# Mutations in a nanobody designed against an H15 domain-containing protein

The target is an H15 domain-containing protein from Osteoglossocephalai.

Target sequence: MAEVAPAAPPKTAKKKTPKAVKPGPSVSELIVRAVAASNEKNGVSLASVKKALANGGYDVDKNKVRVKSAVKKLVANGKLVQTKGSGASGSFKMPKITETKHA

Starting nanobody, numbered sequentially: QVQLQESGGGLVQAGGSLRLSCTASGRTFTPLIMGWFRQAPGKDREFVAAINWFSGSTDNAGSVKGRFTISRDNAKNTVYLQMNSLKPEDTAVYYCAAYVFLDDDDAPRKDYWGQGTQVTVSS

Modelled complex:
């Protein structure tokens, strides 16, 4: 097993793919902020998230694929929790701190 | 890289009050949720309170409801836990925790933890 790991040189290099975020937040950040700004304990529907993005000036109609892709990645990486539905459909809430605390 | 530093712990008599502080330092991160957990000797770490950074909504564990209040100062990246009517069973190490958004599509979410501050409530 040791050989697998020359690998673990300092992880900081892997983050080198920093798309210097343009002057505005990414769609992923906008989605997370929309969910985080909600007081809904049972989660926020995707439709409500899209309305929040549109109200903030993000062109949801021209970026449908990007919005769906971002939601799926956010859920897959534990950055949001899907409470209802599957894929890009359904409702979403902020995860609790303890849900991914390791380690 | 985010560092969390707790302060304000100490020894207090039952019925007393303490205020804990936790300051997030580091580059340009904005936490999404900050909160407090505690661990008493011989017990599992348990949730105490959390605040949603953007909405300001709070959540408290039932065991501290009505006695502990969480609040925040956005400008200082600091969260506070006001602990009133303290009881000996509140004795524990109190940990600050933060969920911070990382805008890296390939990275999992990142939670940060402080080193803890001891709170001891004597009878």

All structures and binding effects described here come from computation rather than measurement.

## F54->I + D111->L

This variant is predicted to boost binding and becomes the running best. In CDR2, I54 keeps the phenylalanine's packing on target A36 and A37 but no longer reaches target R33. In CDR3, D111 only grazes target I97, whereas L111 packs against it. Leucine plausibly suits this hydrophobic neighbor better than a charged group does, though neither mutation is tested alone.

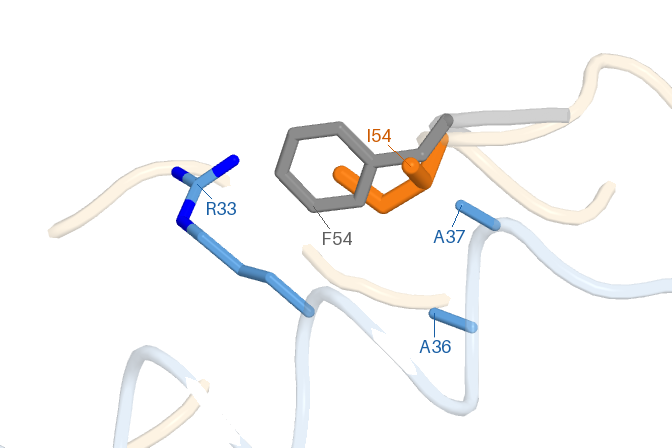
F54->I beside target R33, A36 and A37, with the old side chain gray, the new one orange and target residues blue. Throughout, dashed lines are the polar contacts of just the one model drawn; the description keeps to bonds found in a majority of the models.

## P31->I + S55->R + D103->E

Predicted binding improves with these mutations, and all three enter the running best. S55 in CDR2 packs on target A37 and hydrogen-bonds to target N39; the longer R55 lies against both and bonds to the target S38 backbone. E103 in CDR3 preserves the aspartate's hydrogen bond to target S26 and remains near the like-charged target E29. CDR1 position 31 makes no lasting contact either way. Arginine's reach may help, but its contribution is not isolated.

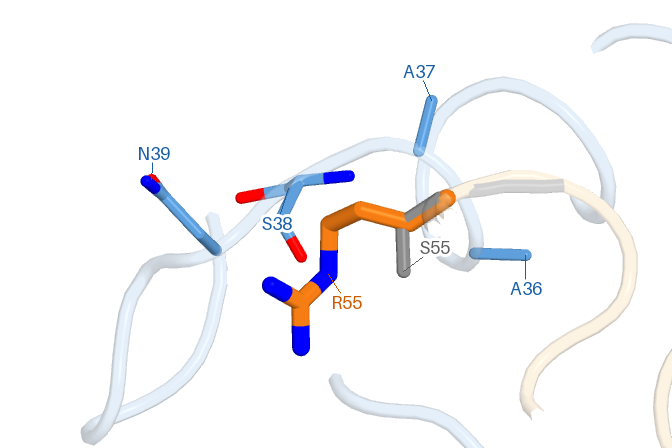
S55->R with target A36, A37, S38 and N39.

## I33->F + N52->A

The pair is predicted to diminish binding sharply. F33 in CDR1 adds target M94 to the isoleucine's contact with target I97, but A52 in CDR2 cannot make the asparagine's hydrogen bond to the target A36 backbone. Nearby, binder I54 loses target A36 and binder R55 loses its bond to target S38. A loosened CDR2 is a likely cause, although the bulkier F33 may contribute.

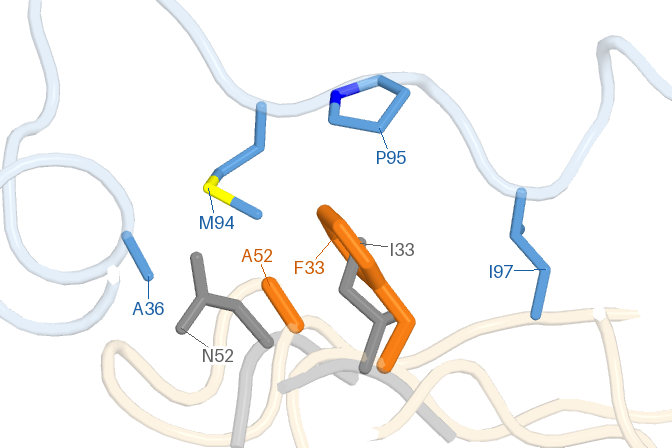
I33->F + N52->A with target A36, M94, P95 and I97.

## R109->Y

Predicted binding is essentially unchanged, so the mutation is not kept. Like arginine, tyrosine at this CDR3 position packs on target G78, K79 and P95 and retains a backbone-to-backbone hydrogen bond with target N77. The arginine's bond to the target G78 backbone disappears, suggesting that it is dispensable.

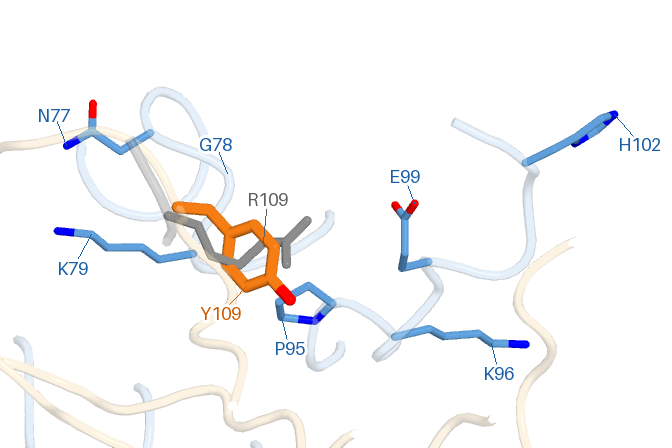
R109->Y with target N77, G78, K79 and P95.

## F101->W + R109->Y

This combination is expected to bind about as well as the running best, which stays in place. Y109 behaves as before. W101 in CDR3 covers target S28, E29 and V32, as phenylalanine does, and extends to target L74 and K79. Since Y109 alone is neutral, the larger ring appears tolerated without bringing a net benefit.

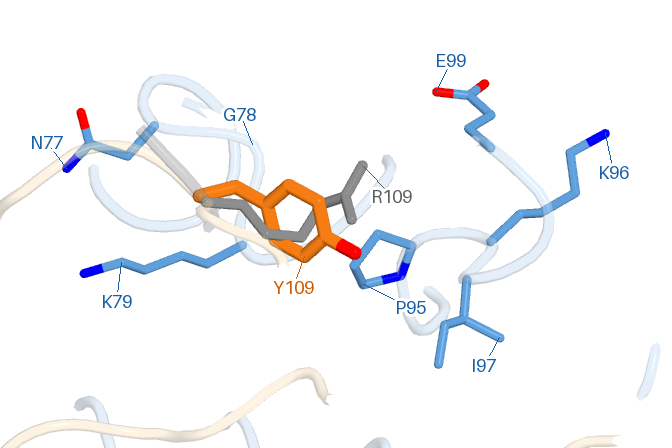
R109->Y with target N77, G78, K79, P95 and I97.

## T30->N

This single CDR1 mutation is predicted to diminish binding. T30 hydrogen-bonds to target E29, whereas N30 only brushes target E29 and R33. Several backbone bonds form or move elsewhere, and binder Y99 stops packing on target K79. Both side chains are polar, so the threonine hydroxyl is probably better placed to meet the glutamate.

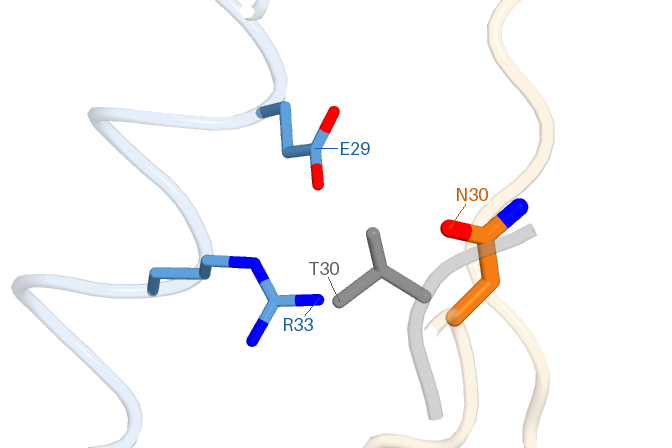
T30->N with target E29 and R33.

## R109->L

Leucine here is predicted to boost binding and joins the running best. L109 keeps the backbone bond with target N77 and the packing on target G78 and P95, while giving up target K79 and the bond to G78. Binder A50 gains contact with target I97. Removing a positive charge near a lysine cannot be the whole explanation, because tyrosine does that without benefit. A compact aliphatic side chain may simply fit better.

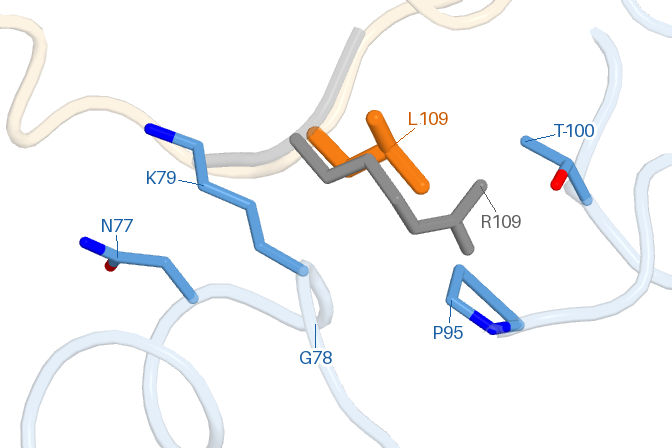
R109->L with target N77, G78, K79, P95 and T100, the old binder laid onto the new pose.

## R55->I + L102->W + L109->Q

Predicted binding falls steeply, and the pose shifts. I55 retains only target A37, losing the arginine's contacts with target S38 and N39. The polar Q109 keeps the backbone bond to target N77 but trades packing on target P95 for K79. CDR3 position 102 has no steady contact before or after. Losses at binder positions 55 and 109 could both matter.

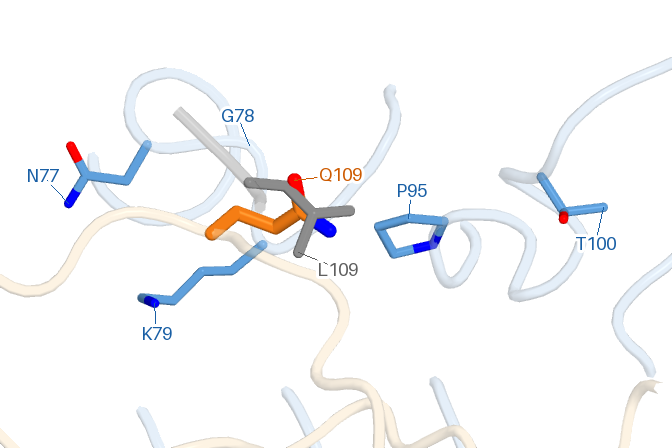
L109->Q with target N77, G78, K79, P95 and T100.

## N52->Y + F101->L + D104->S

Together these mutations are predicted to diminish binding. Y52 packs on target M94 instead of bonding to the target A36 backbone. L101 keeps target E29 and V32 but exchanges S28 for K79, and S104 in CDR3 goes from no steady contact to grazing target K79. The nanobody moves, and its Y99 loses hold of target K79. The new packing seems not to compensate for these losses.

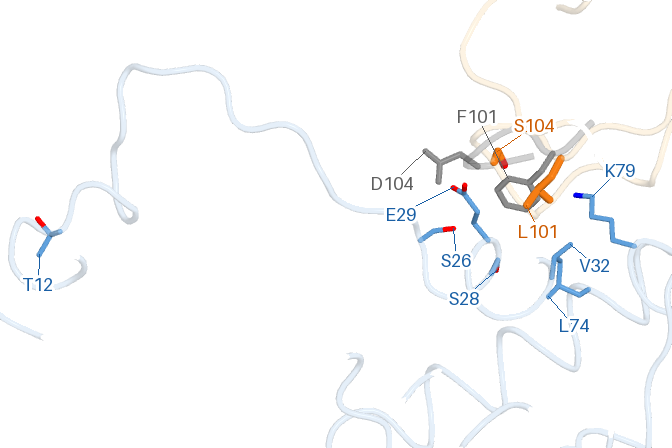
F101->L + D104->S with target S28, E29, V32 and K79.

## R55->G + Y99->F

A large drop in binding is predicted for this variant. Y99 in CDR3 packs on target K79, M94 and P95 and hydrogen-bonds to the K79 backbone. Lacking the hydroxyl, F99 loses that bond and lies against target P95, I97 and T100. G55 has no side chain to span target A37 through N39 and makes only glancing contact. Either loss could account for the decline.

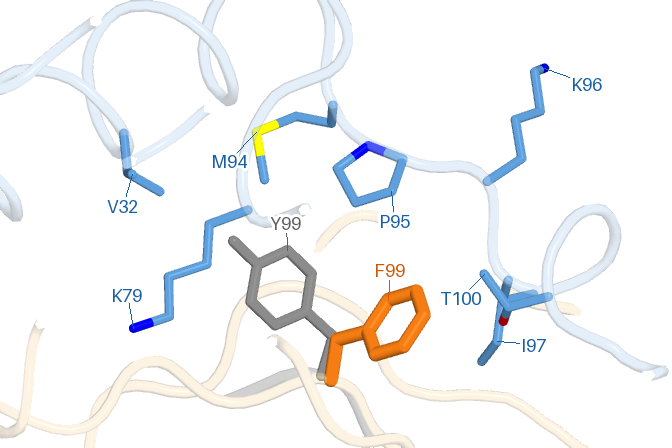
Y99->F with target K79, M94, P95, I97 and T100.

## R55->G + E103->D + K110->L

This variant is also predicted to diminish binding strongly. G55 again gives up the arginine's contacts, and the shorter D103 loses the hydrogen bonds to target S26. CDR3 position 110 stays clear of the target. In the shifted pose, binder S57 picks up target N39, but binder N52 and Y99 lose their bonds to the target backbone. Aspartate reaches target S26 in the starting design, so its length alone is an unlikely explanation.

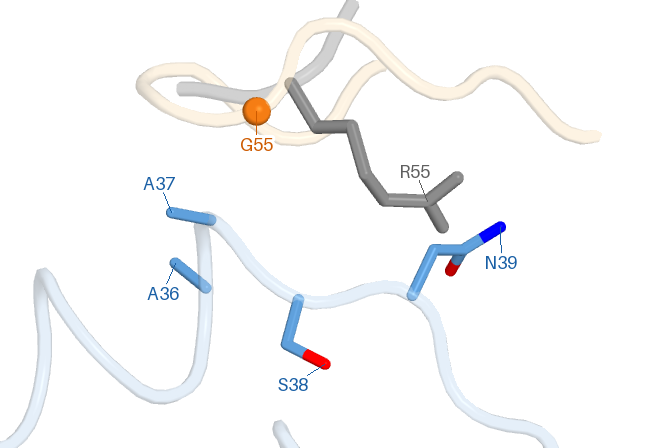
R55->G with target A36, A37, S38 and N39.

## R55->K + Y99->K

With two new lysines, predicted binding is much weaker. K55 preserves the packing on target A37 and the bond to the target S38 backbone, though it loses N39. K99 leaves the tyrosine's site, packing on target I97 and bonding to the backbone of target K96 and E99. The pose shifts, and binder D105 loses its salt bridge to target K79. The more drastic change at binder position 99 is the likelier cause.

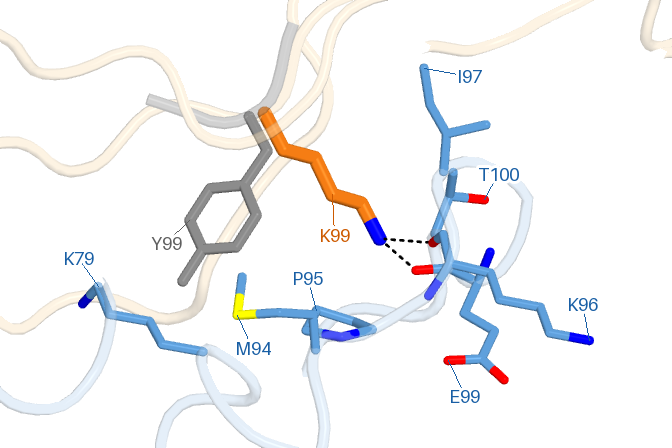
Y99->K with target K79, M94, P95, K96, I97 and E99.

## I54->V + Y99->H + E103->L

The three mutations are predicted to diminish binding substantially. V54 still packs on target A36 and A37. H99, however, loses target K79 and M94 and only skims P95, K96 and I97, while the nonpolar L103 forfeits the bonds to target S26. The nanobody changes position, consistent with the loss of two CDR3 anchors.

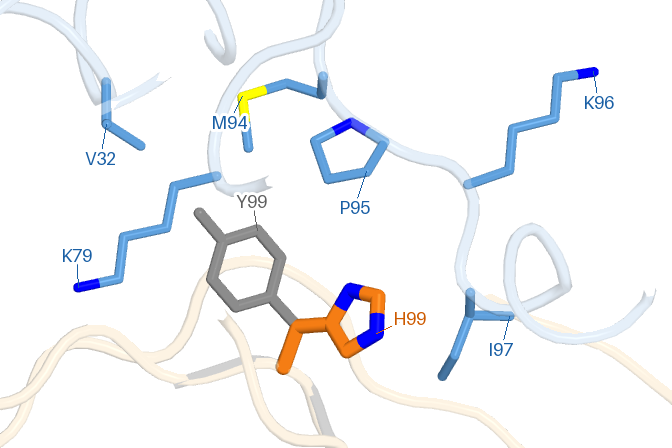
Y99->H with target K79, M94, P95, K96 and I97.

## L111->I

Little change in binding is predicted, and the running best keeps leucine. I111 still packs on target I97 but drops target T100, and binder A50 loses its contact with target I97. Either aliphatic isomer appears adequate here.

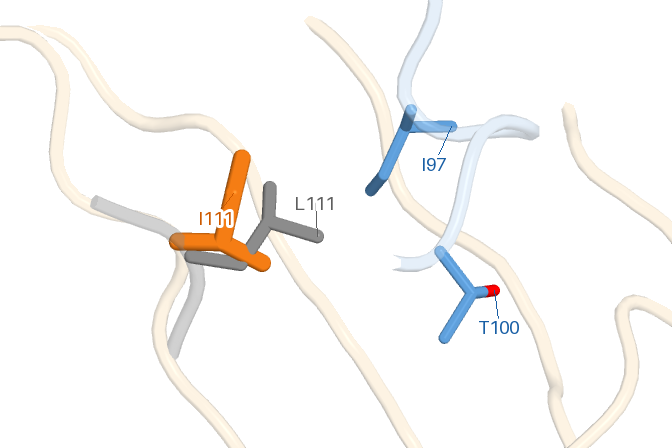
L111->I with target I97 and T100.

## I54->A + F101->N

Computed binding declines markedly for this pair. A54 maintains contact with target A36 and A37 despite its small size. N101 abandons target S28, E29 and V32 to hydrogen-bond and pack with target K79, while binder Y99 loses that same lysine and the pose shifts. A small polar group is probably a poor replacement for a ring lying across the helix, although A54 may share responsibility.

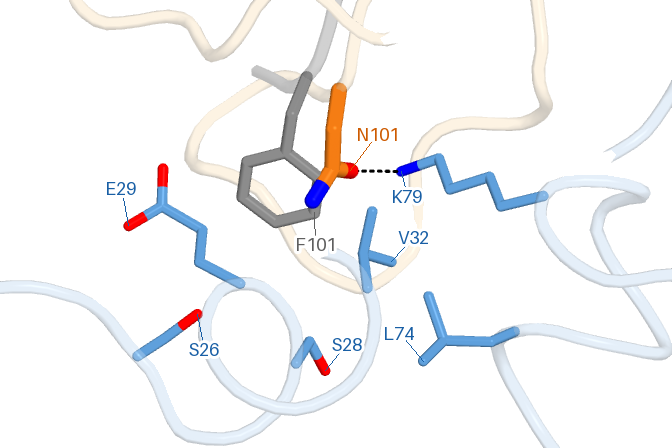
F101->N with target S28, E29, V32 and K79.

## R55->N

Asparagine leaves predicted binding about level and is not carried forward. N55 packs less widely than arginine but retains target A37 and hydrogen-bonds to target N39 and the backbone of A36 and S38. Elsewhere, binder D105 loses its salt bridge to target K79. A positive charge at binder position 55 thus seems unnecessary when other hydrogen bonds are available.

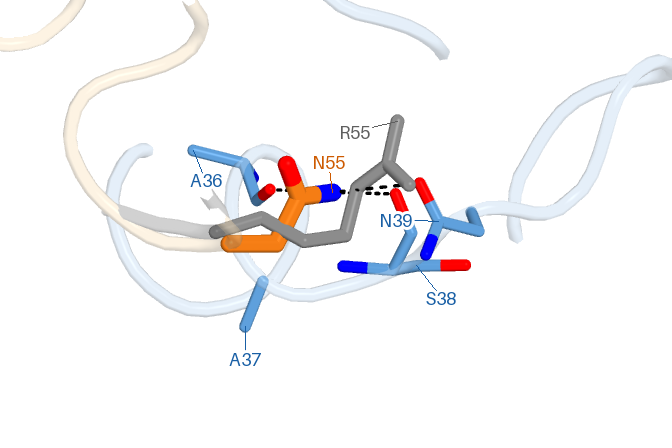
R55->N with target A36, A37, S38 and N39.

## Final design and target preferences

The best design carries P31->I + F54->I + S55->R + D103->E + R109->L + D111->L. It is predicted to bind far better than the starting nanobody, with a confidently modelled interface.

Final sequence: QVQLQESGGGLVQAGGSLRLSCTASGRTFTILIMGWFRQAPGKDREFVAAINWIRGSTDNAGSVKGRFTISRDNAKNTVYLQMNSLKPEDTAVYYCAAYVFLEDDDAPLKLYWGQGTQVTVSS

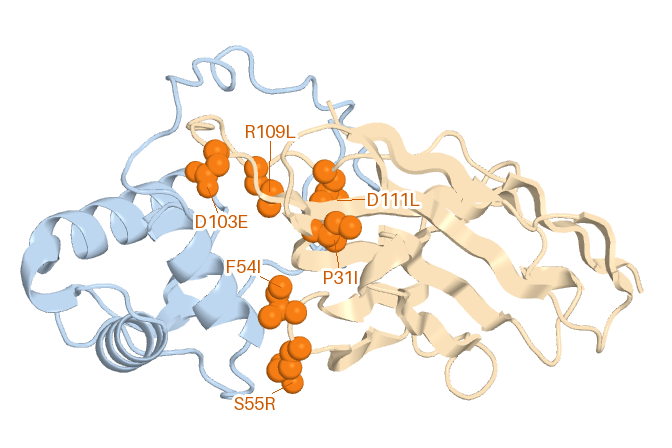
The final complex, with the target pale blue, the binder pale orange and side chains that differ from the start as orange spheres.

The predictions favor hydrophobic cover for the target's M94, P95 and I97, supplied by binder L32, I33, F37, A50, Y99, L109 and L111. Leucine is the best residue tried at binder position 109, and leucine or isoleucine serves at 111. Binder position 101 favors a large aromatic, phenylalanine or tryptophan, across target S28, E29 and V32.

Polar contacts surround this packing. Binder Y99 bonds to the target K79 backbone, and every variant that replaces it or loosens its hold on K79 is predicted to bind worse, although its replacements always come with other mutations. Binder D105 and D106 form salt bridges with target K79 and K73, while binder T30 and E103 hydrogen-bond to target E29 and S26. Along target A36 through N39, the models favor binder N52 for its backbone bond, I54 for packing, and a hydrogen-bonding arginine or asparagine at 55.

The predictions argue against asparagine at binder position 30 and, less directly, against replacing N52 or Y99, shrinking F101, or placing glycine or isoleucine at 55. Added bulk and new contacts bring no dependable gain, especially when existing anchors are lost.